Side-chain changes in a nanobody against an Encephalitozoon leucine-rich repeat protein

Target sequence: MRLGTGVIGAMWIIDTVFSLRGREKYVCLNYSGRRERNVPREVFESIMRGEKIIELDISRNNIDRLPPYFEKLSFVKVLDASNNELKYISDSILGLASLEKLNLNNNNLLYLPKEITLLEHLEELSVRNNQLRMLPEEIHNMDSLVRLDLGNNELAALPFGIGALDNLRILNLEGNLFNTLPLILGYLENLEKIIFTKNKRLRKIPRKLIEILADSKSLVLLDLRGNNRLREESSGDNVGWKELKNILGNKVKLSQEEEN

Starting nanobody: QVQLQESGGGLVQPGGSLRLSCAASGFTLSKKFISWVRQAPEKGLEWVSTIRGKRGRTYYKDSVKGRFTVSRDNAKNTLYLQMNSLKPEDAAQYYCARPSFEAADVEDLNFDLRGQGTQVTVSS

Computed backbone of the complex, before any changes:
Amino acid sequence: MRLGTGVIGAMWIIDTVFSLRGREKYVCLNYSGRRERNVPREVFESIMRGEKIIELDISRNNIDRLPPYFEKLSFVKVLDASNNELKYISDSILGLASLEKLNLNNNNLLYLPKEITLLEHLEELSVRNNQLRMLPEEIHNMDSLVRLDLGNNELAALPFGIGALDNLRILNLEGNLFNTLPLILGYLENLEKIIFTKNKRLRKIPRKLIEILADSKSLVLLDLRGNNRLREESSGDNVGWKELKNILGNKVKLSQEEEN
Amino acid sequence: QVQLQESGGGLVQPGGSLRLSCAASGFTLSKKFISWVRQAPEKGLEWVSTIRGKRGRTYYKDSVKGRFTVSRDNAKNTLYLQMNSLKPEDAAQYYCARPSFEAADVEDLNFDLRGQGTQVTVSS
């Protein structure tokens, strides 16, 4: 067996990670932009050499599946699989037991499998520019999540269990299909930023939600810019954008106020 | 098998106290929203209280605030409702219930799991 890598095109980036006590060899692998249809063989070869991959960048390829040996990537903390052709995520993702950051932006995902919710250490999940229509109802398991980016998908509702994400600070729902600002957002008690820009169907902002958000100790930003169907005047159980600005002040951003 | 089982109902005098229990099996309560709801004879289901998530934040219907306390014992996977200062209008069949993933609010009566219930009777 040949040791080392047969890198074509010089896209290999070798990061040296000094072993901390215990003489372990940790590596960070970057195979971005190689136009590969499969995860580069060098990843498998690294595993076979007994190297502990901490960070893996396979972004900007033509990868349509993550191979079964991904179950062996138990030390990976950061995986960038963005800008590929993934249509689903296999259950081999469960093997990434140390995963803290997962980037799946710019793929062809129609759903997230419930198995992703078992990644106990996952702090950041980005799934922008996919075709998600729903989230797994088991999302309540993801209590390490701090940042969740779901921008530019096809979401029209959130599962109720998302309200149990007690560590969530940043939620990005830009460019989805919501017609109502989801009331469950009020139960995310540590939420600092809600990005809800460019939800072109958004017409309803529940009064109950805004009352909850007005009392929030953590909320810094509710970004509602690019939501041109918001009504100016309040009506019953829903607030208009003028009253919304009066209640939330500088915490809310609105395109309607930018005209002035 | 996933189920909820209520117990602790009974007959009590006005002003009295009662503690209801709800044992969960087949799933873990500690990370869920779980509600107490009640149904009086010939009336619809009514939301009473909800406990949520790992930190156990609680929510109450206005008419029971200050009198009822919902709590959870994670080691026993059991939910409780301590009912104090009971009134005749509190008499009902009491259920614990797990909100559906399609629910919009803690007060929503859309549940994907509900127990058999336990009867609370308040006599004059």

The target is a leucine-rich repeat domain-containing protein from Encephalitozoon, possibly just one domain of it. Its site combines a largely nonpolar helical patch (F160, G163, A164, L183, I184, Y187) with acidic loop residues (E137, D143, D166, E189), plus H140 and K208. The binder is a 124-residue nanobody that meets this site with its three binding loops, CDR1, CDR2 and CDR3. Numbering runs sequentially along each chain, without an antibody scheme.

None of these binders was made or tested, so all structures and outcomes are predictions. Each candidate modifies the working design, the best so far, and is compared with it.

Q: In the binder's CDR3, D105 and E107 both form salt bridges with target K208, and D105 also touches target L183 and hydrogen-bonds to Y187. What would you expect D105H+E107D to do to binding, if anything?

A: Probably weaken it greatly. The prediction yields no reliable binding position, so there are no new contacts to read. Removing one negative charge and shortening the other side chain may undo the pairing with K208, though neither change is tried alone.

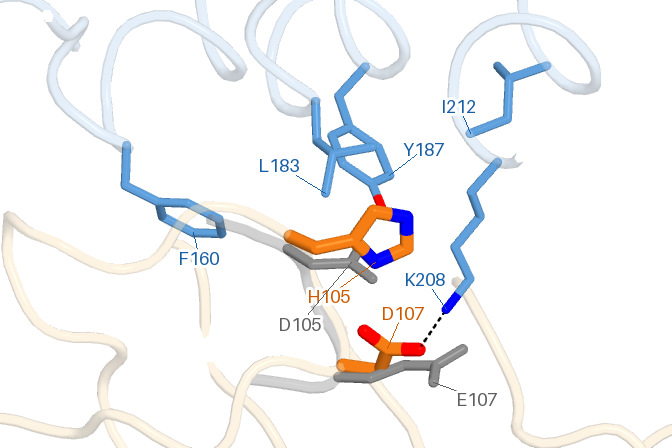
D105H+E107D beside target L183, Y187 and K208, with old side chains in gray, new ones in orange and target residues in blue. Throughout, dashed lines are the polar contacts of just the one model drawn; only those that persist from model to model count as bonds in the text.

Q: Binder P99, in CDR3, rests against target F160. Suppose someone swaps in P99G. Is that a predicted upgrade?

A: No, a large downgrade, and again the binder cannot be placed with confidence. Glycine gives up both proline's ring and its stiffness, which may leave the loop poorly organized.

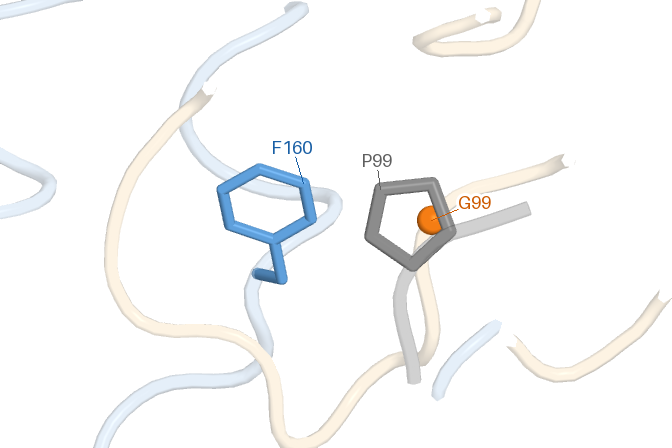
P99G next to target F160.

Q: Binder R52, in CDR2, hydrogen-bonds to the target backbone at G163 and Y187 and forms salt bridges with D166 and E189. Claim: R52K and the working design are predicted to bind about equally. True or false?

A: True, and the change is not kept. Lysine makes the same contacts, suggesting that either positive side chain can serve, while binder R55 adds a hydrogen bond to target N167.

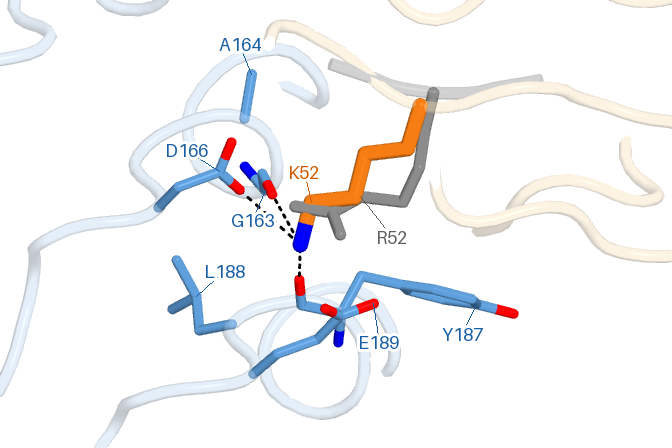
R52K among target G163, D166, Y187 and E189.

Q: Binder K32, in CDR1, lies against target H140 and hydrogen-bonds to it. Which bin does the prediction put K32Y in: stronger binder, weaker binder or no change?

A: Stronger binder, so K32Y joins the working design. Tyrosine keeps both interactions, and binder K54 gains a backbone hydrogen bond with target D166. An aromatic ring may sit against histidine better than a flexible lysine does.

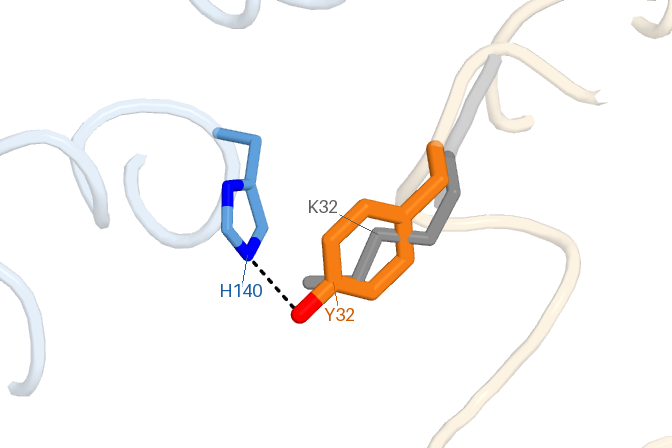
K32Y beside target H140.

Q: With Y32 in place, binder R52 still reaches the target backbone, D166 and E189. What is R52K expected to do to binding now?

A: Likely enhance it, and it is carried forward. K52 keeps the backbone bonds and the D166 salt bridge but lets go of E189. Target D143 gains a salt bridge with binder K31 and contact with binder K54. These contacts do not clearly explain why the same change fares differently here, but the result shows that the surrounding sequence can matter.

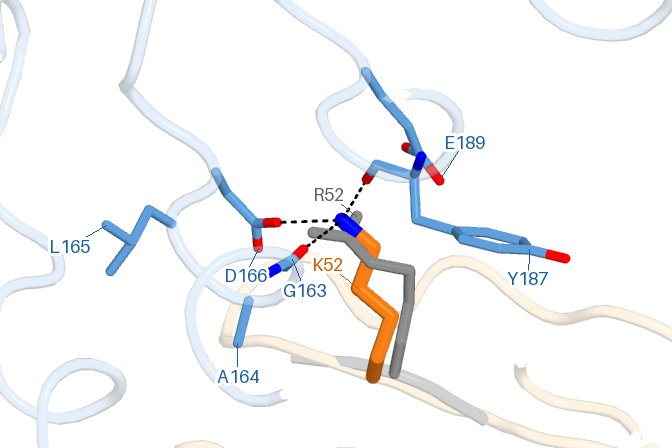
R52K with target G163, A164, D166, Y187 and E189.

Q: Binder A104, in CDR3, only grazes target F160, L183 and I184. What would you expect from A104P?

A: Weaker predicted binding, so alanine stays. Proline grazes the same residues, leaving no explanation in the contacts. It may force an awkward backbone shape on the loop.

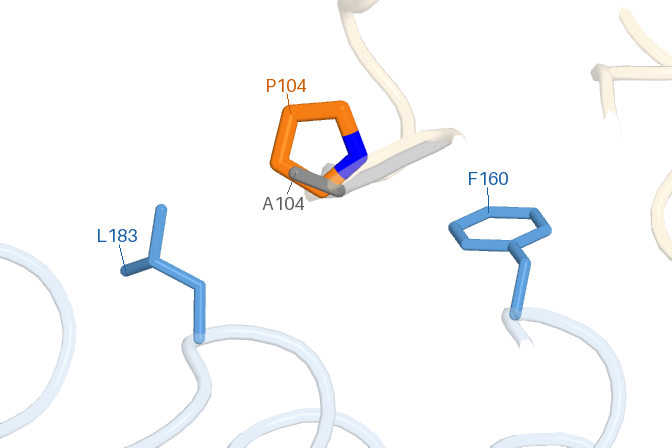
A104P near target F160 and L183.

Q: In CDR3, binder F101 leans on target E137 and shares a backbone-to-backbone hydrogen bond with F160, while binder A104 sits at the fringe of the nonpolar patch. Would F101S+A104E be a predicted upgrade?

A: Yes, and both changes enter the working design. S101 keeps the backbone bond and now hydrogen-bonds to E137, while E104 remains scarcely in contact. A hydroxyl plausibly suits an acidic neighbor better than a phenyl ring does, but the gain belongs to the pair.

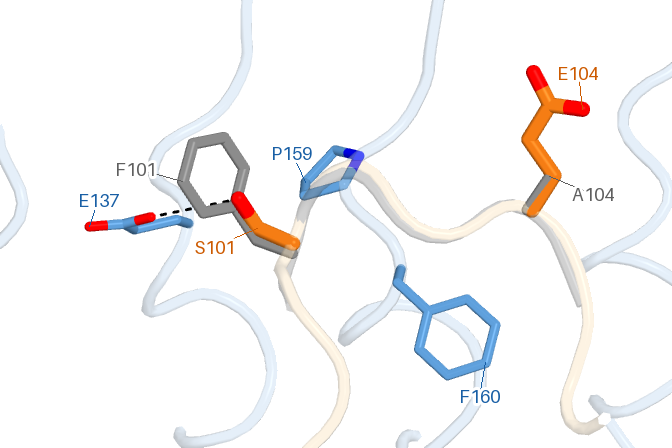
F101S+A104E with target E137, P159 and F160.

Q: Binder R57, in CDR2, lies along target E189 and forms a salt bridge with it. True or false: R57Q leaves predicted binding about the same?

A: True, and R57 is retained. Glutamine still touches E189 without the salt bridge, so that charge pair seems to contribute little.

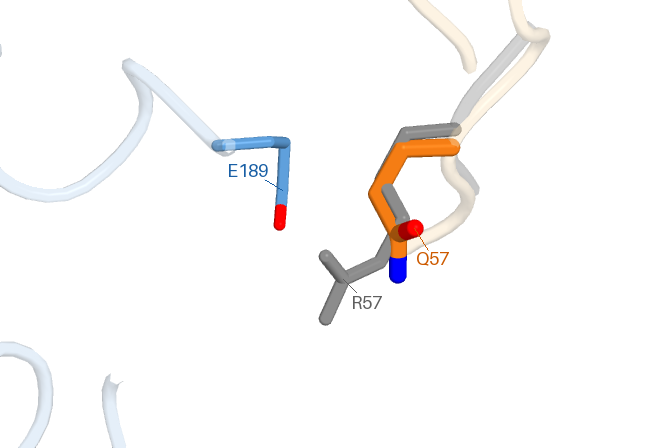
R57Q beside target E189.

Q: Binder F33, in CDR1, now nestles against target F160, G163, A164, I184 and Y187, and binder K52 holds the target backbone and D166. Sort F33Y+K52R by predicted binding: stronger, weaker or unchanged?

A: Far weaker, and it is set aside. Y33 hydrogen-bonds to the G163 backbone but loses I184 and Y187. R52 recovers the E189 salt bridge and binder S101 presses on target E137, while binder K54 and R55 lose their backbone bonds with D166. The added hydroxyl may fit the nonpolar patch poorly, although K52R also reverses an earlier gain.

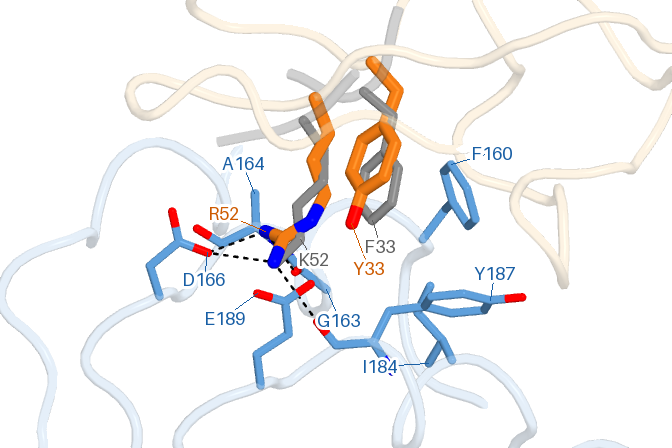
F33Y+K52R among target F160, G163, D166, I184, Y187 and E189.

Q: Binder S101 hydrogen-bonds to target E137 and the F160 backbone, and its CDR3 neighbor A103 touches F160. What is S101Y+A103W expected to do to binding?

A: Likely diminish it sharply, so neither change is kept. The binder shifts position: Y101 lies against target M134, A157, L158 and P159 and bonds to the L135 backbone, while W103 finds no lasting partner. Binder S100 and E102 make new backbone bonds with the target, but binder K31, Y32 and K54 lose polar contacts. Two bulky rings may be more than the original fit can accommodate.

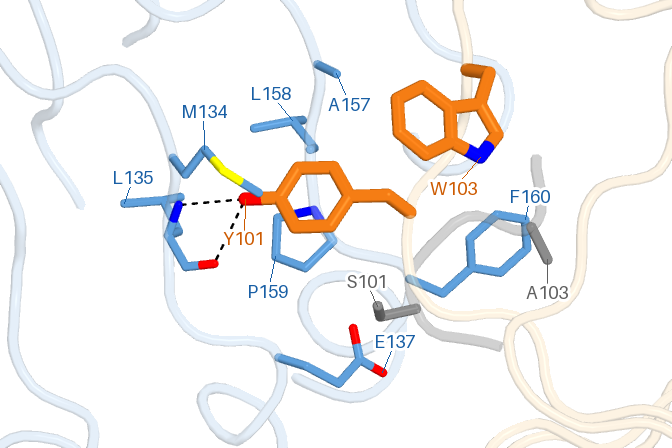
S101Y+A103W with target M134, L135, E137 and A157 through F160.

Q: Binder Y59, in CDR2, sits against target Y187. What effect, if any, would you expect Y59V to have?

A: Predicted binding weakens, and tyrosine stays. Valine hardly reaches Y187, and the binder also loses K31's salt bridge with target D143 and R55's backbone bond with target D166. The side chain is probably too short.

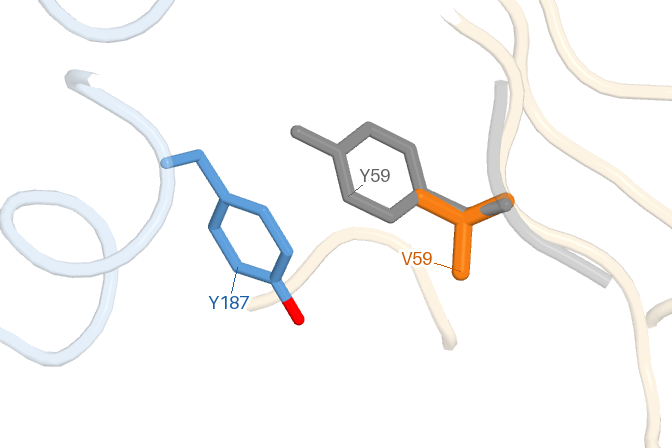
Y59V next to target Y187.

Q: Binder E104 only brushes target F160, L183 and I184. Suppose E104T goes in. Is that an upgrade in the prediction?

A: No, more of a wash, and E104 remains. Threonine makes the same glancing contacts, which suggests that a negative charge is not needed here.

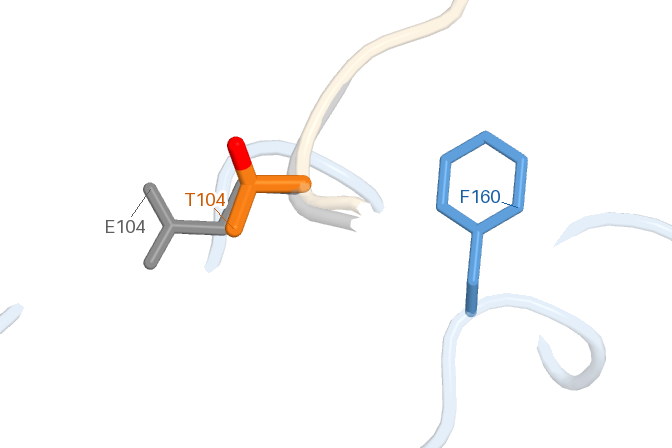
E104T near target F160.

Q: Binder T28, in CDR1, has no consistent target contact. Binder R55, in CDR2, touches target D166, shares a backbone hydrogen bond with it and also bonds to N167. Claim: T28P+R55S about matches the working design in predicted binding. True or false?

A: True, so the working design stands. P28 also stays clear of the target, and S55 keeps the backbone bond while trading N167 for E189. Binder K52 gains contact with target A164, but binder F33 loses target I184 and binder K54 loses its D166 bond. The gains and losses may roughly cancel.

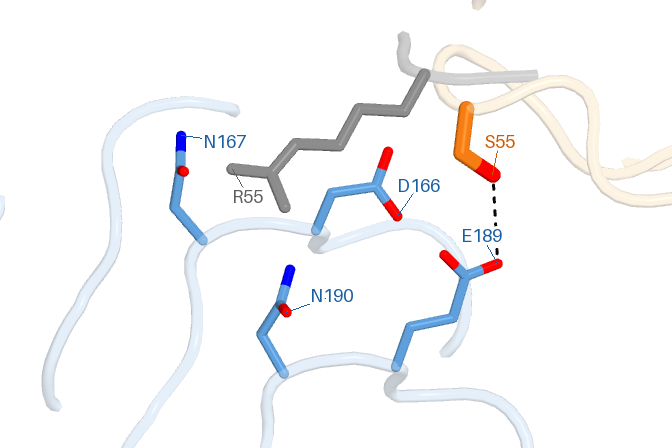
R55S among target D166, N167, E189 and N190.

Q: Binder Y59 contacts target Y187, and binder S101 bonds to target E137 and the F160 backbone. Where does Y59M+S101R fall in predicted binding: stronger, weaker or no change?

A: Weaker, and it is not adopted. M59 still touches Y187, and R101 keeps the backbone bond while lying against E137 in a salt bridge. The contacts do not account for the drop. Losing an aromatic ring or having to order two flexible side chains could contribute.

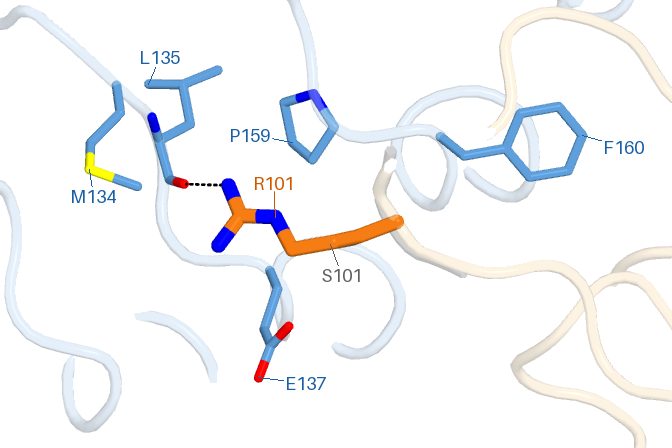
S101R with target M134, L135, E137, P159 and F160.

The best design of the series carries K32Y+R52K+F101S+A104E. It is predicted to bind far better than the start, and its interface is modelled with confidence.

Final nanobody: QVQLQESGGGLVQPGGSLRLSCAASGFTLSKYFISWVRQAPEKGLEWVSTIKGKRGRTYYKDSVKGRFTVSRDNAKNTLYLQMNSLKPEDAAQYYCARPSSEAEDVEDLNFDLRGQGTQVTVSS

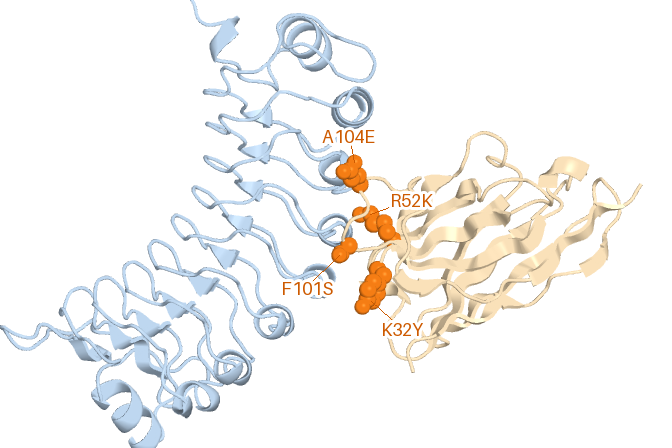
The whole final complex, with the target in pale blue, the binder in pale orange and side chains that differ from the start as orange spheres.

The predictions favor a binder that covers the target's nonpolar patch around F160 and Y187 with aromatic F33 and Y59 and compact P99, A103 and V106. Around that core they favor complementary charges: binder D105 and E107 for target K208, binder K52 for target D166, and binder K31 for target D143. Tyrosine at binder position 32 suits target H140, and serine at 101, facing target E137, does well in combination with A104E.

Binder positions 28, 55, 57 and 104 tolerate some variation. The predictions disfavor glycine at 99, proline at 104 and a short valine at 59. From paired changes, they also argue against disturbing the acidic 105 and 107, placing large rings at 101 and 103, or adopting F33Y+K52R or Y59M+S101R. At this site, an extra hydrogen bond or salt bridge does not by itself mean better predicted binding.